Antibody variants against Receptor-like protein 32

The target is Receptor-like protein 32 from Cardamine amara subsp. amara, possibly a single domain of it: MSSLSKLEFFYAQDNSFTGTFPSSLLTIPSLTYINLAGNQLNGTLEFGNISSSSKLESLALGNNNFIGPIPKSISKLVNLETLDLSHCNTQGSVDFSIFSHLKLLKYLQLSHLSTTTTFELNGILSCFKSLYKLDLSGNHV

The starting Fv, with VH and VL each numbered sequentially: VH: QVQLQESGPGLVAPSQSLSITCTVSGFSLTGYAINWVRQPPGKGLEWLGMILPDGNTNYNSALKSRLSISKDNSKSQVFLKMNSLHTDDTARYYCARRYLRGYEYWGQGTTLTVSS VL: DIVLTQSPASLSASVGETVTITCRASGNIANILAWYQQKQGKSPQLLVYYASTLADGVPSRFSGSGSGTQYSLKINSLQPDDFGSYYCQHISLHSQTFGGGTKLEIK

All structures and outcomes here are predictions from a structural model, unverified by experiment.

1. Q: Is predicted binding better after VL A30V, I32V and H94F, or not?
A: Better, yes, and this becomes the running best. In CDR-L1, V30 adds target K103 to alanine's contact with L104, while the shorter V32 only grazes L104 and N79. In CDR-L3, H94 lay against target Y107, whereas F94 lies against T82, K106 and Y132. A nonpolar ring plausibly suits those methyl, methylene and aromatic surfaces, but no mutation can be credited alone.

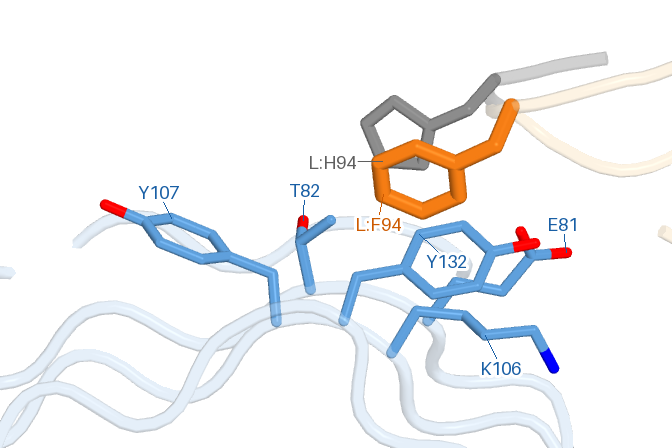
VL H94F near target T82, K106, Y107 and Y132, with the old side chain gray, the new one orange and target residues blue. Dashes in these pictures mark polar contacts in a single prediction; the text follows the consensus of the predictions, so the two can differ.

2. Q: Is the VL S92R, L93M variant worth synthesizing if my goal is tighter predicted binding?
A: No, it is predicted to bind worse than the running best. Where S92 skimmed target E81, R92 forms salt bridges with E57 and E81 and hydrogen bonds to N79. M93 trades leucine's backbone hydrogen bond to E81 for one to E57. The pose shifts: VH R98 switches from target E57 to E8, and VH L100 leaves S30 and K55. The new arginine may be competing for glutamates that CDR-H3 already engages.

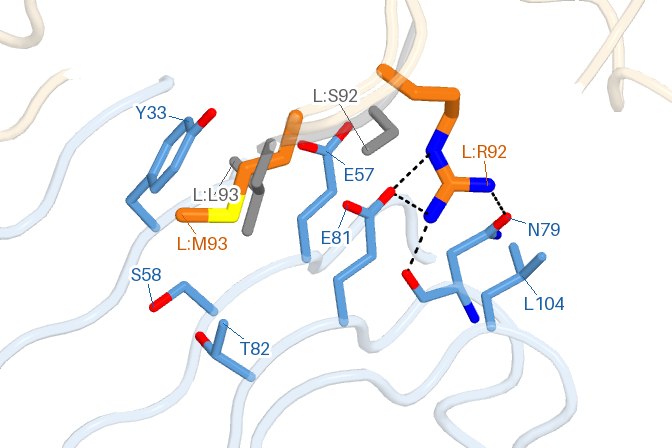
VL S92R and L93M near target Y33, E57, N79, E81 and T82.

3. Q: Sorry to bother you, but are VL S92R and F94N favorable for predicted binding?
A: No, they are predicted to be strongly unfavorable. R92 again reaches target E81 and the N79 backbone, and VH R101 loses its bonds to both. N94 hydrogen bonds to E81 but gives up the ring's contacts with T82, K106 and Y132. Displacing an arginine while shedding nonpolar contact probably outweighs the new polar bonds.

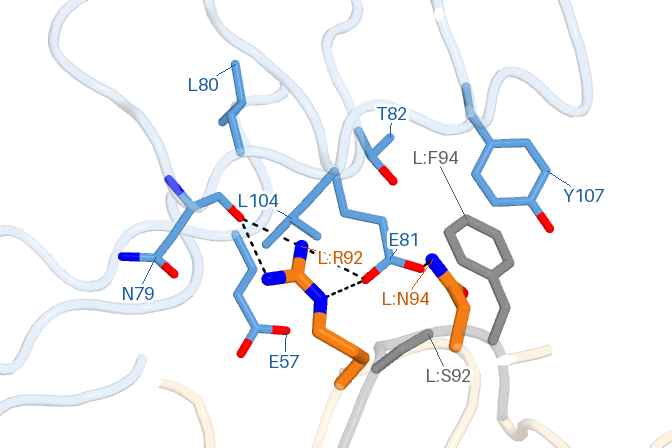
VL S92R and F94N near target E57, N79, E81 and T82.

4. Q: Is predicted binding better after VH Y99M and VL Y50R, or not?
A: It is far worse, and no reliable pose emerges. In the running best, VH Y99 in CDR-H3 rests on target K6 and E8, and VL Y50 in CDR-L2 rests on K55. Flat rings can cover the carbon stems of such charged residues. Methionine may do that poorly, and arginine may repel K55.

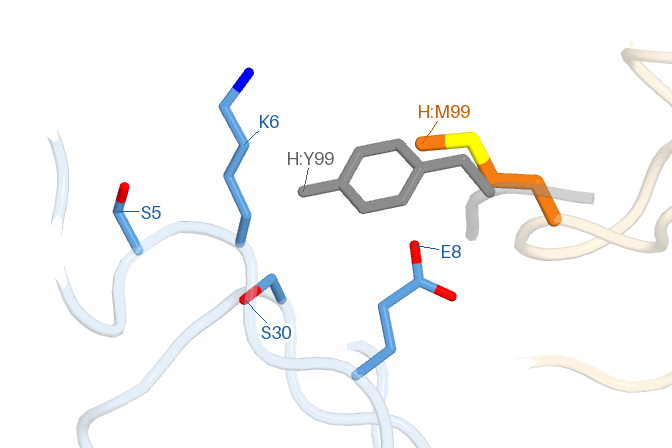
VH Y99M near target S5, K6, E8 and S30.

5. Q: Is the VL A51T, I91S variant worth making for tighter predicted binding?
A: Yes, likely so: it is predicted to bind better and becomes the running best. Position 51 in CDR-L2 has no lasting target contact before or after, and position 91 in CDR-L3 only brushes E81 either way. Elsewhere, VH Y99 gains a hydrogen bond to the target K6 backbone. The mutated residues' own contacts do not explain the gain.

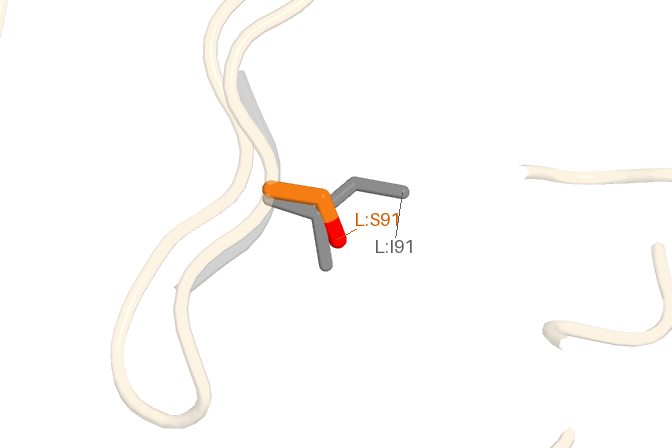
VL I91S, with no target residue close enough to be drawn.

6. Q: Could you say whether VH Y99N and VL L93V are favorable changes?
A: They are very unfavorable in the model, which cannot place the antibody with confidence. Asparagine removes the ring that covered target K6 and E8. VL L93 lay against E57 and E81, with a backbone hydrogen bond to E81, and the shorter, branched valine may not preserve that fit. Either loss could be responsible.

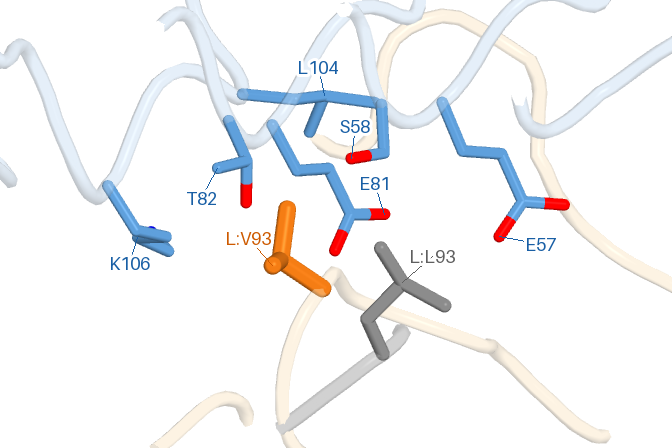
VL L93V on the earlier design's pose, near target E57, E81 and T82.

7. Q: Is predicted binding better after VH L52T and L100R, or not?
A: It is worse. L52 in CDR-H2 touched F9 on a target strand, and T52 keeps no stable contact. L100 in CDR-H3 sat against target S30 and K55, its backbone hydrogen bonded to E8, whereas R100 merely grazes E8, P29 and S30. The bond from VH Y99 to K6 also goes. Both sites seem to prefer leucine's nonpolar bulk.

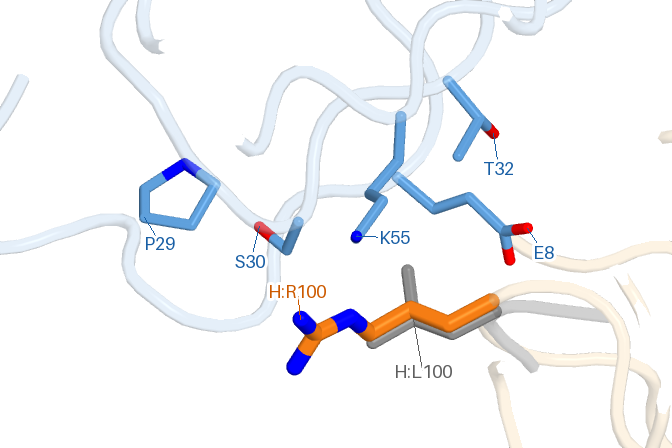
VH L100R near target E8, P29, S30 and K55.

8. Q: Is the VH R101Y, VL S91R variant worth synthesizing for tighter predicted binding?
A: No, it is expected to bind far worse. R101 in CDR-H3 formed salt bridges with target E57 and E81 and a hydrogen bond to the N79 backbone. Y101 instead lies against K55 and E57 and bonds to the K55 backbone. VL R91 picks up a salt bridge with E57, while VL D1 loses its hydrogen bond to Y132. Supplying the charge from another loop apparently cannot replace an arginine that spans both glutamates.

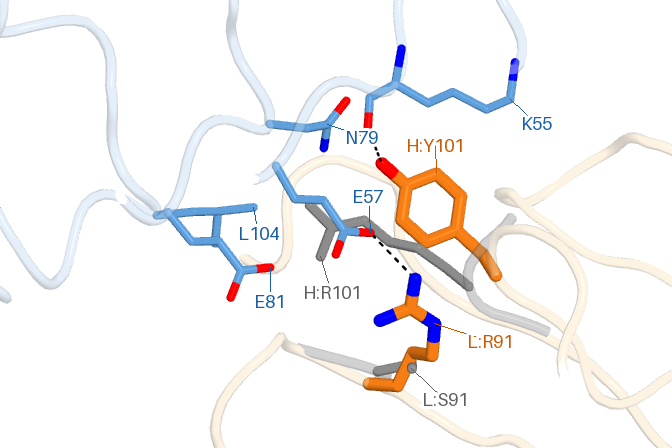
VH R101Y and VL S91R near target K55, E57, N79 and E81.

9. Q: May I ask whether VL N28L and L93F are favorable for modelled binding?
A: No, predicted binding falls sharply, with no dependable pose. N28 in CDR-L1 touched target K103, and leucine removes a polar group beside that charge. Phenylalanine may be too bulky where L93 met E57 and E81. Methionine, valine and phenylalanine at 93 all appear in poorer variants, though never alone.

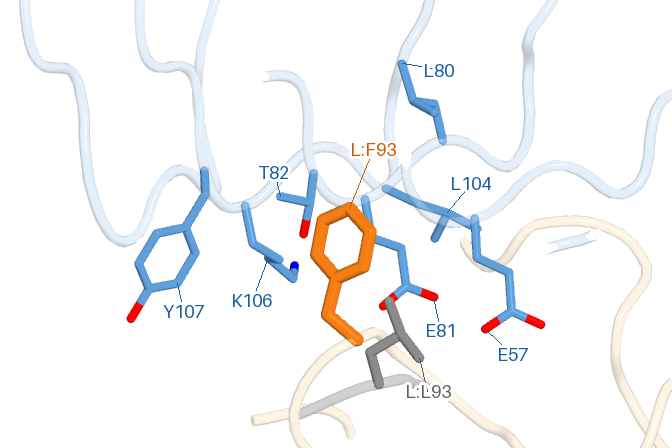
VL L93F on the earlier design's pose, near target E57, E81 and T82.

10. Q: Is predicted binding better after VH P53V and L100Q, or not?
A: It is much worse, and the model settles on no pose. P53 in CDR-H2 nestled against target F9 and Y11. Proline pairs well with aromatic rings and restrains its loop, which valine may not reproduce. Glutamine puts a polar group where L100 met S30 and K55, echoing the leucine loss in variant 7.

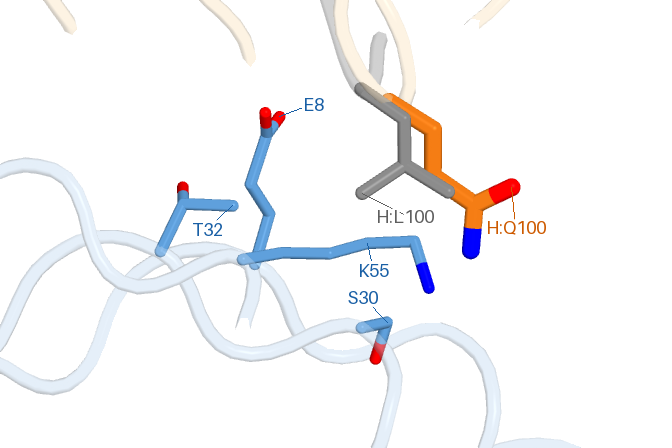
VH L100Q on the earlier design's pose, near target E8, S30 and K55.

11. Q: Is the VH Y32N, P53I, R101K variant worth making if I want tighter predicted binding?
A: No, it is expected to bind far worse, and its placement is uncertain. Y32 in CDR-H1 only skimmed target E8 and F9, but isoleucine removes the proline against F9 and Y11. Lysine keeps the charge at 101 yet lacks the broad guanidinium group that could link E57, E81 and N79. The three effects cannot be separated.

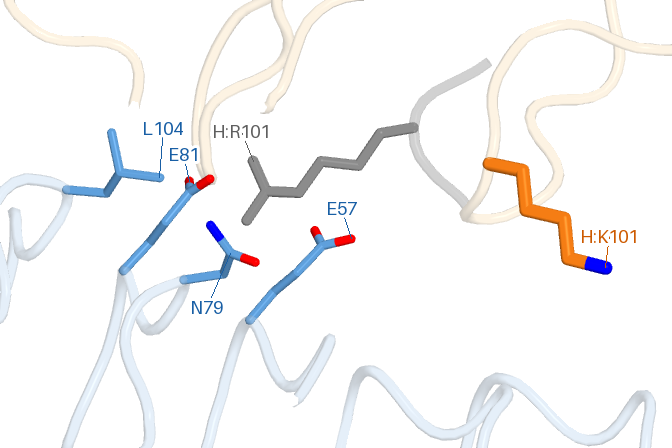
VH R101K on the earlier design's pose, near target E57, N79 and E81.

12. Q: Sorry to trouble you, but are VH Y99F and Y103F favorable changes?
A: Yes, they are predicted to be favorable, and this becomes the running best. F99 loses tyrosine's hydrogen bond to the target K6 backbone, but stays against K6 and E8 and adds S30. Position 103, also in CDR-H3, has no persistent target contact with either ring. Alongside the methionine and asparagine variants, this suggests the ring at 99 matters more than the hydroxyl, though either mutation could supply the gain.

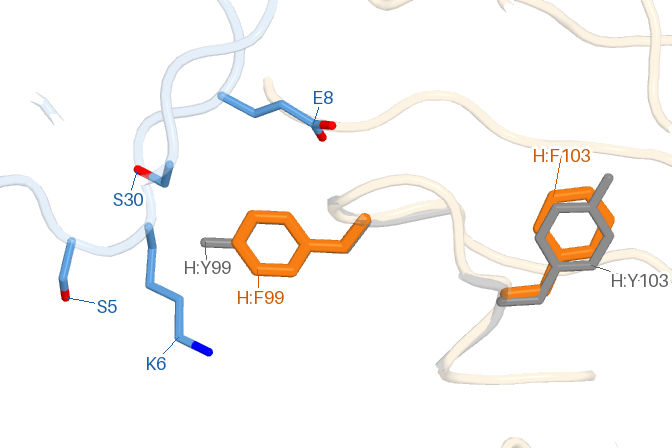
VH Y99F and Y103F, with target S5, K6, E8 and S30.

13. Q: Is predicted binding better after VH L52Y, VH R101S and VL V30Y, or not?
A: It is far worse, with no trustworthy pose. Serine has neither the charge nor the reach of R101 for target E57 and E81. The tyrosines may also crowd sites where VH L52 met F9 and VL V30 met L104.

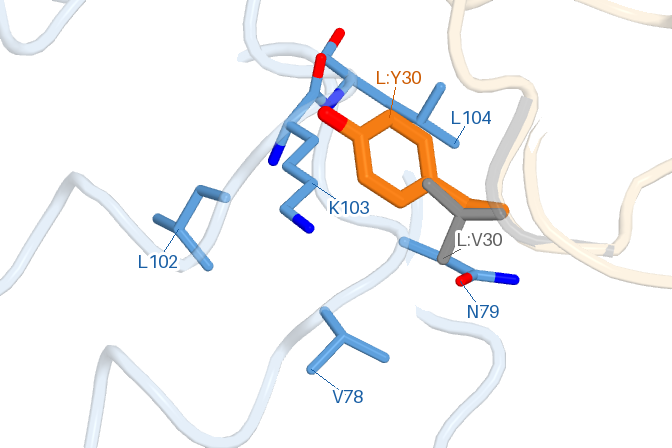
VL V30Y on the earlier design's pose, near target N79, K103 and L104.

14. Q: Is the VH P53A, R98D variant worth synthesizing for tighter predicted binding?
A: No, predicted binding is much poorer, and no clear pose appears. R98 in CDR-H3 formed a salt bridge with target E57, so aspartate probably turns attraction into repulsion. Alanine also offers F9 and Y11 less surface than proline did.

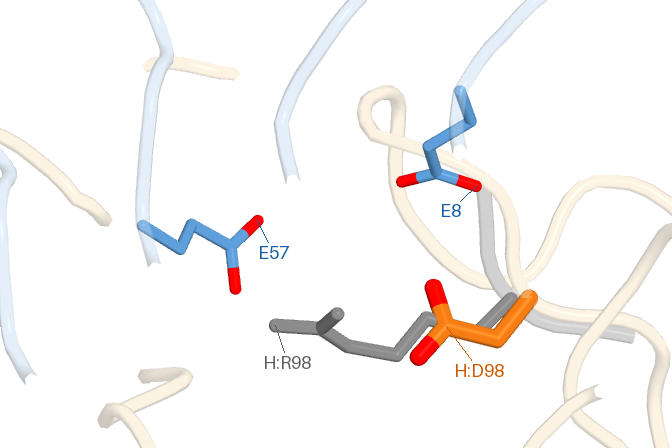
VH R98D on the earlier design's pose, near target E8 and E57.

15. Q: Could you tell me whether VH P53L, VL S91Y and VL S92Y are favorable?
A: No, they are strongly unfavorable in the prediction, which yields no convincing pose. Leucine displaces the proline beside target F9 and Y11. The two serines only brushed E81, and large rings there may crowd the neighboring salt bridges.

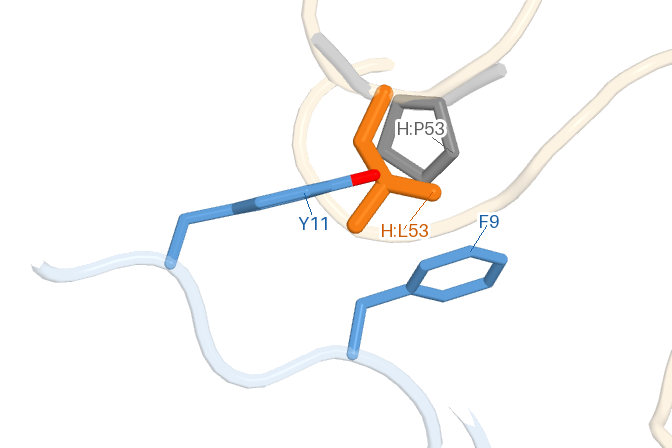
VH P53L on the earlier design's pose, near target F9 and Y11.

The overall best is variant 12, which carries VH Y99F and Y103F with VL A30V, I32V, A51T, I91S and H94F. It has a confidently modelled interface and is predicted to bind far better than the start.

Its sequence: VH: QVQLQESGPGLVAPSQSLSITCTVSGFSLTGYAINWVRQPPGKGLEWLGMILPDGNTNYNSALKSRLSISKDNSKSQVFLKMNSLHTDDTARYYCARRFLRGFEYWGQGTTLTVSS VL: DIVLTQSPASLSASVGETVTITCRASGNIVNVLAWYQQKQGKSPQLLVYYTSTLADGVPSRFSGSGSGTQYSLKINSLQPDDFGSYYCQHSSLFSQTFGGGTKLEIK

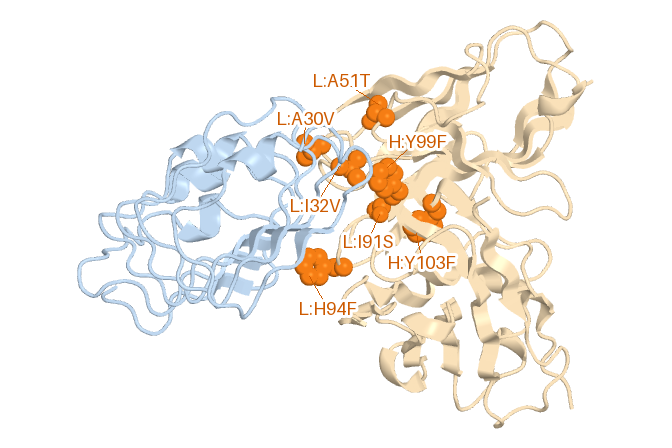
The final complex, with the target pale blue, the binder pale orange and side chains that differ from the start as orange spheres.

What does this target want from a binder? The predictions favor arginines at VH 98 and 101, the first pairing with target E57 and the second linking E57, E81 and the N79 backbone. Around them, they favor well-fitted nonpolar side chains: an aromatic ring at VH 99 over K6 and E8, leucine at VH 100 against S30 and K55, and leucine at VH 52 and proline at VH 53 on the F9 and Y11 patch. In VL, they favor V30 against target L104, Y50 against K55, L93 against E57 and E81, and F94 against T82, K106 and Y132.

The predictions disfavor extra arginines or large rings at VL 91 and 92, where serines serve well, and any tested replacement of VH P53 or the two VH arginines. They also disfavor swapping nonpolar contacts for polar side chains. Since every variant combines mutations, each single-position preference remains an inference.